# Mutations in a minibinder against tRNA pseudouridine synthase A

A loop phenylalanine stands out in the site addressed here on tRNA pseudouridine synthase A from Bartonella tribocorum. It offers an aromatic surface in a largely charged region, with aspartates just before it in the chain and arginines and a lysine nearby. The binder is a 90-residue minibinder with four helices. All structures and outcomes described here are computed, and none has been measured.

Target sequence: MSRFKLTLEYDGSNYAGWQRQAKLHTIQGALEQAIFRFSGQQLTITTAGRTDAGVHATGQVAHVDFIKNWPPHTVRDALNALLRQQSEAISILNVENVPDDFDARFSAIKRHYLFKILNRRSPPALNAKRVWWIPKPLNAQAMHEAAQKLVGQHDFTTFRSAHCQAKSPIRTLERLDIQKEGEEIFIYAKARSFLHHQIRSFAGSLMEVGIGRWTAQDLEAALHAKDRKRCGVVAPPSGLYLTKVEY

Starting binder: MSEDDREMYFAAILLSILKRRAKADEEDIQKKIEKVKELAKKEGKLEDYEEPEREAEKRYGAVIKRMNKEQLKRLIKSALKFLEEDKGIN

A model of the two together, with the target as the first chain:
């Protein structure tokens, strides 16, 4: 029996999120089915972070324990073949053996997210479910300057979902940077962990700054109000990507 | 029981198992486990806790038996840090 770390890419558009649920198509369910077909074992995988329905990943991490110690490349290639056979939008980017005390959830020290905005008048055709389309011009520099008010340790009550059940709304946001590249605006977020909807709520409120409806001072006041009613629109999941997990 | 409470309680169960296997008798670990269990009980019915206990055994039962004492201590440290920094339990 050996522990394997999986690095995953997936398009979450047609999935009911990561977490396995009865009668719903999920990333975890699809992976565990491929694992069963490969190994003959009904194994549970552990993930670094569950992603909501419609959220993507380019660097999700999970672990699984196989009874047989297959070569990592054999695991990668076999699982990818099985996933493709079922037309799953999931790819195993890397497989490696790890020590038994490695845990994809508990050992994680940082998560990186990217939120993608397509900022042009015309709607997307090729990546419609992989961006948030905003047809009105956005001031990315103003968004970036305002975002710095959110960096650091704060009570992020304003920016969590109504259904967020975390015991503490206190988080330390290490990075929140906005960069424009052509017609796209990228929001980079980094922290040990995030509240439910925190980044999508940031994206929605930063969009209000970008169109000129909010100032940086309005965003800072919203943060300190500690009131979800002061949050801007919650951005759709289509723009959100889990890009990296650090150990 | 909420998903967040389930995860918090799951971590406390894991800590209890690891603590016993590692013979780690630190009082602060035990206090943290008890605090988590108290908070989780406020949020759910008693029978809701049986599923996380079964899941912890399913996911960790075999692998914990393979760990040496240093590996057990590292996983304890990771689970404690998860409770403190991801869940706000001190």
């Amino acid at each position: 029996m050996s522990r394997f770390k999986l690095t995953l890419e997936y398009d979450g558009s047609n999935y009911a999120g990561w977490q396995r649920q009865a009668k719903l198509h999920t990333i975890q369910g699809a992976l565990e089915q491929a694992i069963f077909r490969f190994s003959g074992q009904q194994l549970t995988i552990t993930t670094a972070g569950r992603t909501d329905a419609g959220v993507h990943a380019t660097g999700q991490v999970a672990h699984v324990d196989f009874i047989k110690n297959w070569p990592p490349h054999t695991v990668r290639d076999a699982l990818n073949a099985l996933l493709r056979q079922q037309s799953e939008a999931i790819s195993i980017l890397n497989v490696e053996n790890v020590p038994d005390d490695f845990d994809a959830r508990f050992s994680a020290i940082k998560r990186h997210y990217l939120f993608k905005i397509l900022n042009r008048r015309s709607p997307p055709a090729l990546n419609a479910k992989r961006v948030w389309w905003i047809p009105k011009p956005l001031n990315a520099q103003a968004m970036h300057e305002a975002a710095q008010k959110l960096v650091g340790q704060h009570d992020f009550t304003t920016f969590r979902s109504a259904h967020c059940q975390a015991k503490s709304p206190i988080r330390t946001l290490e990075r929140l940077d906005i960069q424009k590249e052509g017609e796209e605006i990228f929001i980079y977020a980094k922290a040990r962990s995030f509240l439910h909807h925190q980044i999508r709520s940031f994206a929605g409120s930063l969009m209000e700054v970008g169109i000129g409806r909010w100032t940086a001072q309005d965003l800072e006041a919203a943060l300190h109000a500690k009131d979800r009613k002061r949050c801007g629109v919650v951005a759709p999941p289509s723009g959100l990507y889990l890009t990296k997990v650090e150990y | 029981m909420s998903e967040d409470d389930r995860e918090m309680y799951f971590a406390a169960i894991l800590l209890s198992i690891l603590k016993r296997r590692a013979k780690a008798d630190e009082e602060d670990i035990q206090k943290k486990i008890e605090k988590v269990k108290e908070l989780a009980k406020k949020e759910g019915k008693l029978e809701d806790y049986e599923e996380p206990e079964r899941e912890a055994e399913k996911r960790y039962g075999a692998v914990i038996k393979r760990m040496n004492k240093e590996q057990l201590k590292r996983l304890i440290k990771s689970a404690l840090k998860f409770l403190e920094e991801d869940k706000g339990i001190n």

In the starting model, binder helices 1 and 4 meet that phenylalanine, target F106. Helix 3 lies by target D100 and D103, while acidic binder residues pair with target R50, R105, K167 and R192. Each candidate adds binder mutations to the best design so far and is compared with it.

## S2D+V63H+K87Q

Binder S2, in the N-terminal loop, hydrogen-bonds to target Q165. V63 in helix 3 packs against target D100, and K87 in helix 4 grazes target K167 and S168. With S2D+V63H+K87Q, predicted binding is greatly impaired. The model cannot place the variant reliably, so the cause is unclear, although the bulkier histidine may fit poorly beside D100.

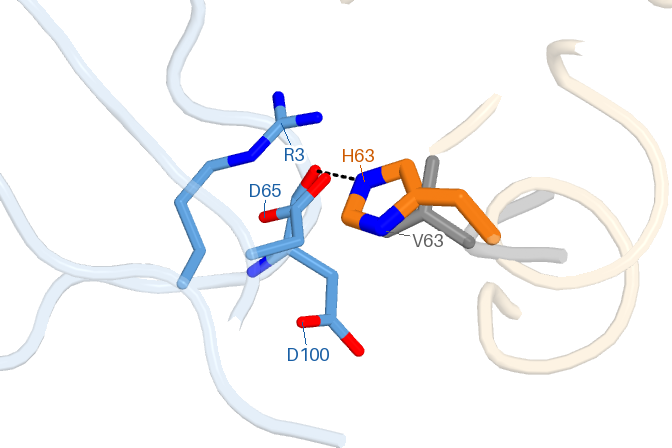
V63H near target R3, D65 and D100, with the old side chain in gray, the new one in orange and target residues in blue. In every panel, a dashed line is a polar contact in that particular model; the text follows the consensus of the predictions, so the two can differ.

## R59Q+R74K

Binder R59 in helix 3 rests on target T44 and hydrogen-bonds to T46, while R74 in helix 4 forms a salt bridge with target D101. Placed in the starting design, R59Q+R74K shifts predicted binding favorably and is carried forward. K74 keeps the salt bridge, Q59 only skims the threonines, and binder E7 now packs against target R105. The neutral threonines may have little use for an arginine, but the contacts do not clearly explain the gain.

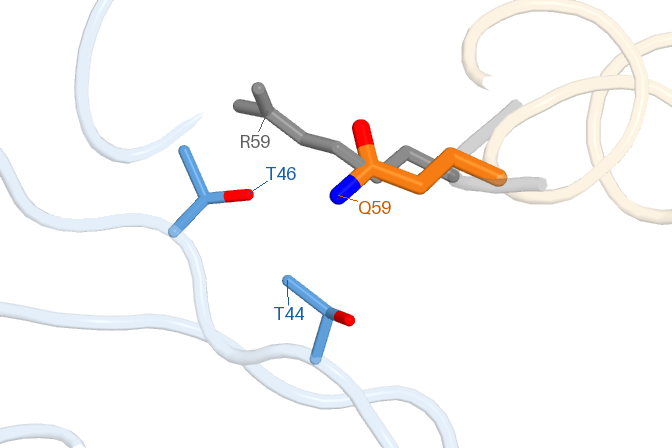
R59Q beside target T44 and T46.

## M8D+Q59L+R66I

Binder M8 in helix 1 lies against target K167. In helix 3, Q59 skims the target threonines, and R66 contacts target M1 and pairs with D100. The M8D+Q59L+R66I variant shows a large loss in predicted affinity and has no dependable bound arrangement. Isoleucine cannot form a salt bridge and aspartate lacks methionine's nonpolar reach, so either could contribute.

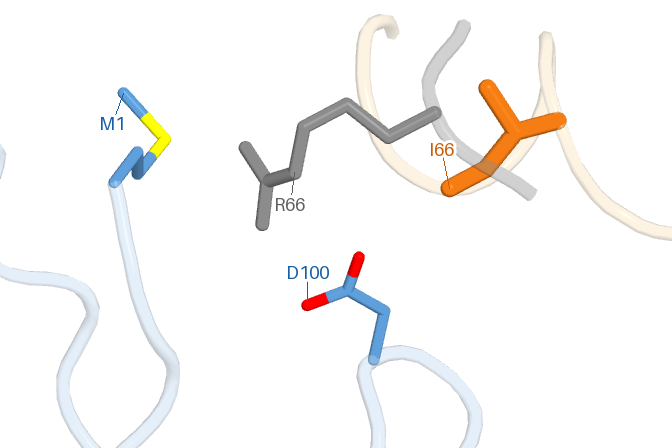
R66I overlaid on the earlier design's pose, with target M1 and D100.

## A56V+L75F+K81R

Binder A56 in helix 3 has no stable target contact. In helix 4, L75 lightly touches target D101, D103 and F106, and K81 rests on target R192. The predicted effect of A56V+L75F+K81R on affinity is detrimental. F75 packs against D103 and F106, R81 puts its positive charge close to R192, and V56 stays off the target. Binder E3 and M8 lose packing contacts, suggesting that the added bulk shifts helix 1.

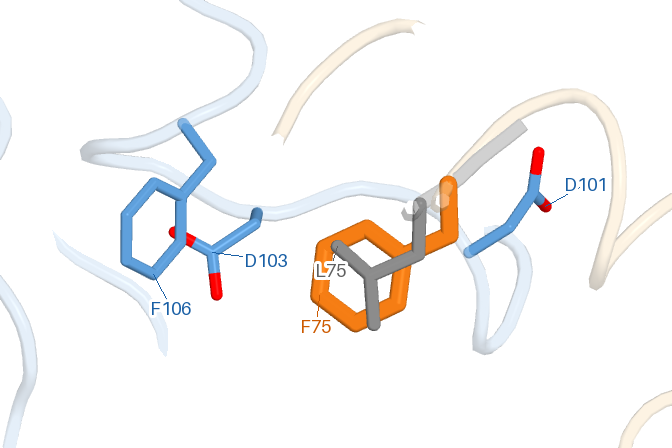
L75F among target D101, D103 and F106.

## L75F+K81R

Binder L75, at the edge of the target's F106 loop, and K81, against target R192, are mutated again, this time with A56 retained. L75F+K81R yields a binder expected to grip much less firmly than the best design so far. F75 contacts D101, D103 and F106, and R81 again sits near R192, while binder E7 stops packing against target R105. More contact at position 75 is evidently no guarantee of a better fit. The milder loss with A56V present is not explained by any contact of the valine.

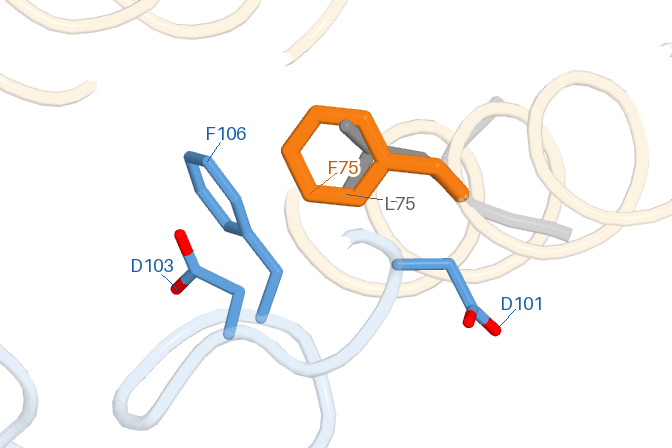
L75F with target D101, D103 and F106.

## F82K+D86Y

In helix 4, binder F82 packs against target R105 and F106. D86 forms a salt bridge with target R192, a hydrogen bond with S193 and a backbone hydrogen bond with R171. F82K+D86Y is predicted to be highly unfavorable for binding, and the variant's position is uncertain. Trading an aromatic ring for a positive charge beside R105, while removing an acidic partner of R192, plausibly disrupts both patches.

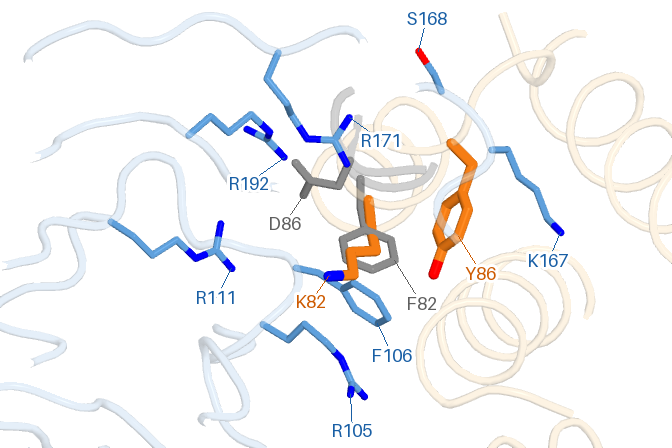
F82K and D86Y overlaid on the earlier design's pose, near target R105, F106, R171 and R192.

## E7W+K81E+G88S

Binder E7 in helix 1 forms salt bridges with target R50 and R105. K81 rests on target R192, and G88, in the C-terminal loop, brushes target S168. A severe impairment of modelled binding follows from E7W+K81E+G88S, and no trustworthy complex emerges. A likely contributor is the large, neutral tryptophan, which cannot balance the arginines as a carboxylate does.

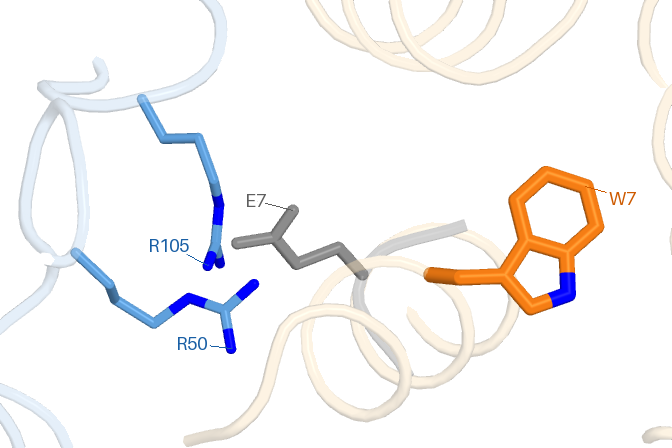
E7W overlaid on the earlier design's pose, with target R50 and R105.

## S2L+E3Y

Binder S2 contacts target Q165, and E3, at the start of helix 1, lies against target Q19 and R50. Introducing S2L+E3Y moves predicted binding sharply in the unfavorable direction and leaves the docking unresolved. Both replacements are larger and more hydrophobic, which may suit this polar, positively charged corner poorly.

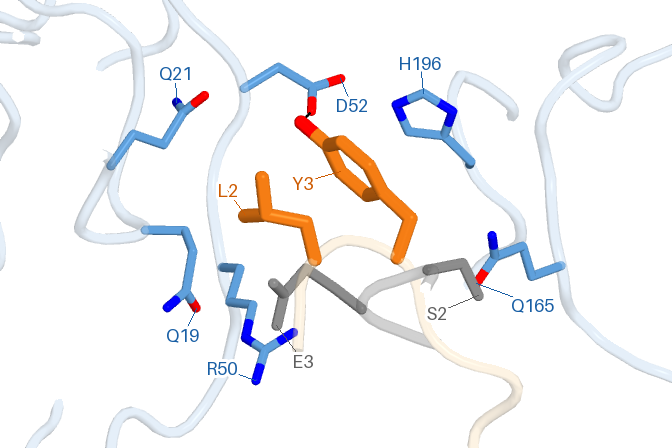
S2L and E3Y near target Q19, R50 and Q165.

## E3N+F10W

Binder E3 sits against target Q19 and R50, and F10, further along helix 1, makes marginal contact with target F106. The E3N+F10W variant suffers a large drop in computed affinity, with no reliable placement. Like the previous candidate, it removes a negative charge near R50, though the larger ring at position 10 could also be responsible.

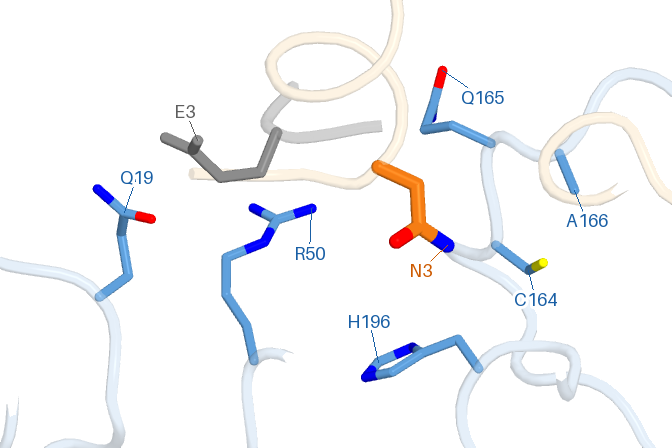
E3N overlaid on the earlier design's pose, near target Q19, R50 and Q165.

## D5K+L14M+E43D

Binder D5 in helix 1 and E43 in helix 2 both form salt bridges with target K167, and L14 in helix 1 packs against target F106. The expected effect of D5K+L14M+E43D on affinity is strongly detrimental. M14 keeps the F106 contact, but neither K5 nor D43 holds onto the target, and binder M8 leaves K167. Losing the lysine's acidic partners probably outweighs the new packing of binder A79 on F106 and I89 on K167.

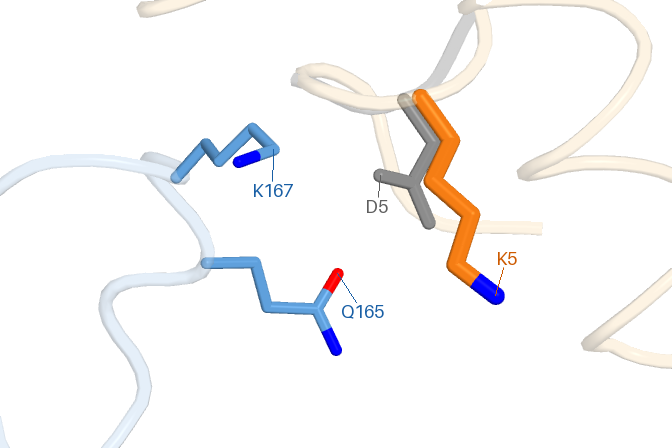
D5K near target Q165 and K167.

## D4S+Q71L+D86H

Binder D4 in helix 1 contacts target Q165 and hydrogen-bonds to the backbone of A166. In helix 4, Q71 lies against target D101, and D86 engages target R171, R192 and S193. D4S+Q71L+D86H gives a binder predicted to hold the target far more weakly, with no well-defined bound position. This second loss involving D86 is consistent with a need for an acid near R192, but the other mutations also alter polar side chains at the interface.

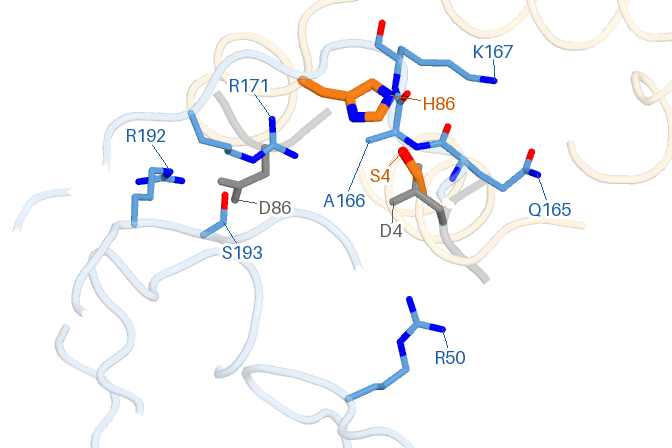
D4S and D86H overlaid on the earlier design's pose, near target Q165, A166, R171, R192 and S193.

## Y60A+Q71G

Binder Y60 in helix 3 hydrogen-bonds to target D103, and Q71 rests against target D101. Y60A+Q71G is very unfavorable for modelled binding, and the complex cannot be predicted with confidence. Both truncations remove side chains that meet the target's acidic loop, and glycine may also destabilize helix 4.

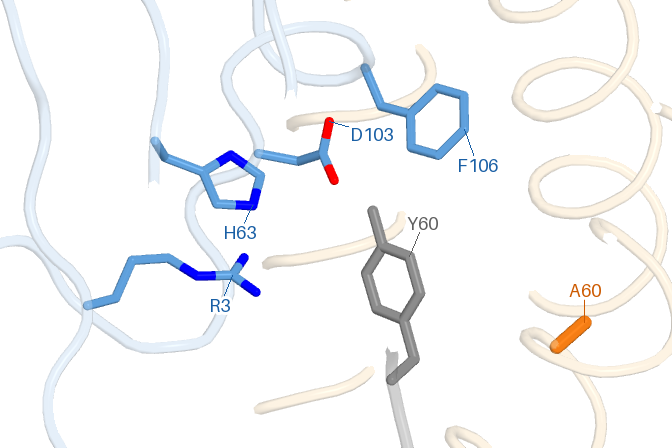
Y60A overlaid on the earlier design's pose, near target D103 and F106.

## K74R+A79I+K81R

In helix 4, binder K74 pairs with target D101, A79 scarcely reaches target F106, and K81 rests on target R192. With K74R+A79I+K81R, predicted binding is enhanced, and this becomes the best design so far. The restored R74 keeps the salt bridge, I79 packs against F106, and binder E55 gains a hydrogen bond to target T44. Better nonpolar cover of F106 is a plausible reason, though no mutation is isolated. R81 still lies near the like-charged R192, so its presence here points to L75F as the likelier source of the earlier losses with K81R.

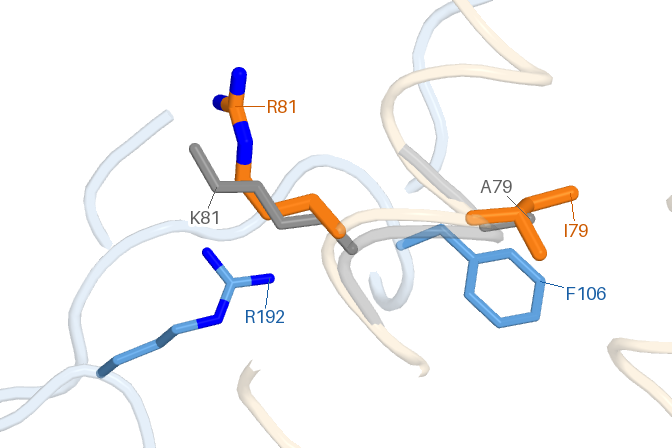
A79I and K81R with target F106 and R192.

## E43D+R66Y

Binder E43 now only brushes target K167. R66 forms a salt bridge with target D100 and a hydrogen bond to the backbone of M1. Added to the best design so far, E43D+R66Y shifts predicted binding unfavorably. D43 gains a salt bridge with K167, but Y66 retains only faint contact with M1 and D100, and binder E55 loses its bond to target T44. The missing arginine probably costs more than the new ion pair returns.

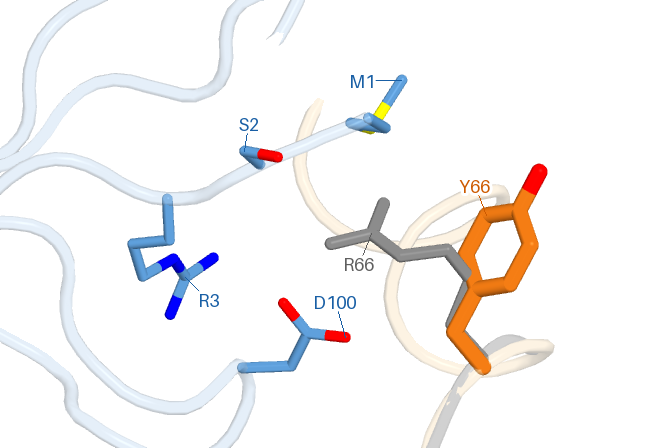
R66Y near target M1 and D100.

## E43Q+R81D

Binder E43 is at the fringe of target K167, and R81 packs against target R192 despite their like charges. The E43Q+R81D variant has about the same predicted affinity as the best design so far and is not retained. Q43 stays peripheral, D81 hardly reaches R192, and binder E85 loses its salt bridge to that arginine. Relief of repulsion may be offset by lost contacts, so an opposite charge is not automatically an advantage.

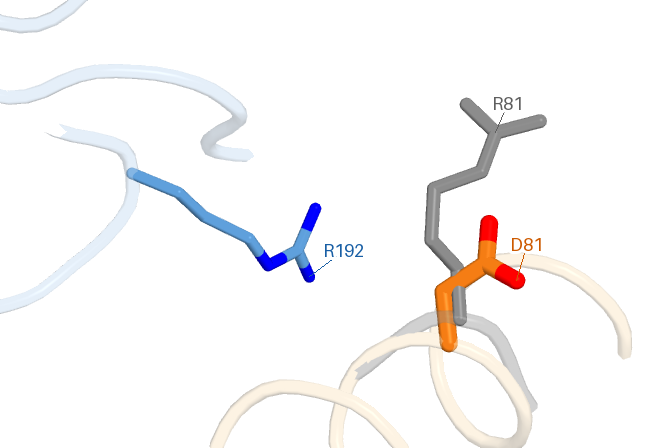
R81D beside target R192.

## L75F+F82E

Binder L75 lightly touches target D101 and D103, and F82 packs against target R105 and F106. The computed effect of L75F+F82E on affinity is markedly detrimental. E82 forms a salt bridge with R105 and still touches F106, while F75 packs against D103 and F106. The ion pair may be a poor substitute for aromatic packing, but L75F has accompanied a loss each time it appears and could account for this one.

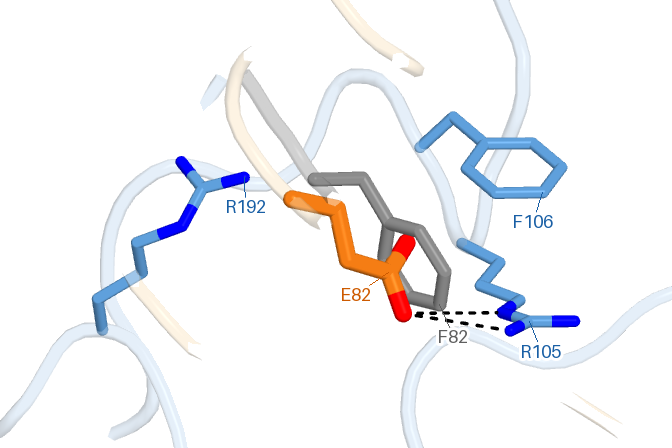
F82E with target R105, F106 and R192.

## E7D+L39M

Binder E7 pairs with target R50 and R105, while L39 in helix 2 has no persistent target contact. E7D+L39M yields a binder predicted to grip more firmly than the best design so far, and both mutations are kept. The shorter D7 preserves the salt bridges to both arginines, and M39 packs against target K167. The gain may come from a better-placed carboxylate, from methionine lying along the lysine's nonpolar stem, or from both.

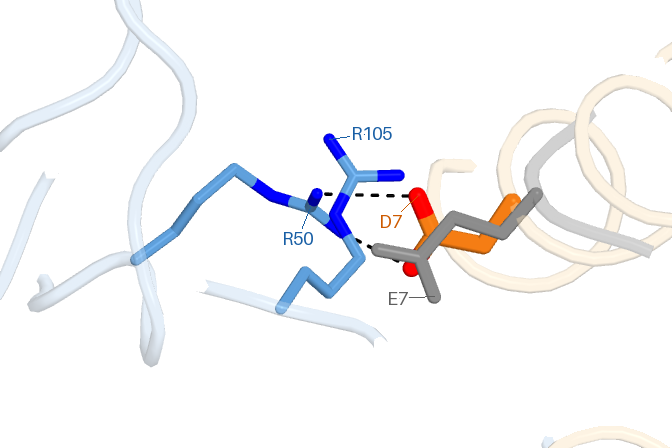
E7D with target R50 and R105.

## The best design and the target's preferences

The best design overall carries E7D+L39M+R59Q+A79I+K81R, with position 74 back at its original arginine. Its interface is modelled with confidence, and its predicted binding is far better than that of the starting design.

Final binder: MSEDDRDMYFAAILLSILKRRAKADEEDIQKKIEKVKEMAKKEGKLEDYEEPEREAEKQYGAVIKRMNKEQLKRLIKSILRFLEEDKGIN

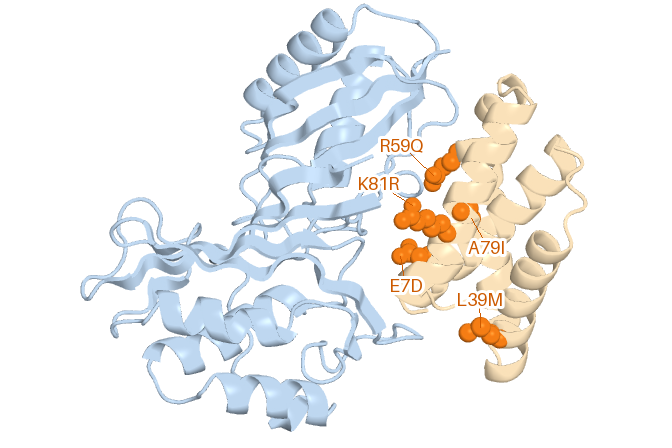
The final complex, with the target in pale blue, the binder in pale orange and side chains that differ from the start as orange spheres.

The predictions favor a nonpolar cradle for target F106, supplied by binder A11, L14, I79 and F82, with S78 alongside. Around it they favor acids facing the target's basic residues: binder E3 at R50, position 7 at R50 and R105, D5 at K167, and E85 and D86 at R192. Binder M8 and M39 add packing against K167. The target's acidic loop is best matched by positive charges and hydrogen-bond donors, with binder R66 at D100, Q71 and either arginine or lysine 74 at D101, and Y60 at D103. Positions 43 and 81 appear more tolerant.

Because the mutations come in groups, these assignments remain inferences. The predictions argue against phenylalanine at binder position 75, a charge at 82, truncation of 60 and 71, and loss of the acids at 3, 5, 7 and 86 or the arginine at 66. They favor modest additions of nonpolar packing that leave these charge pairs intact.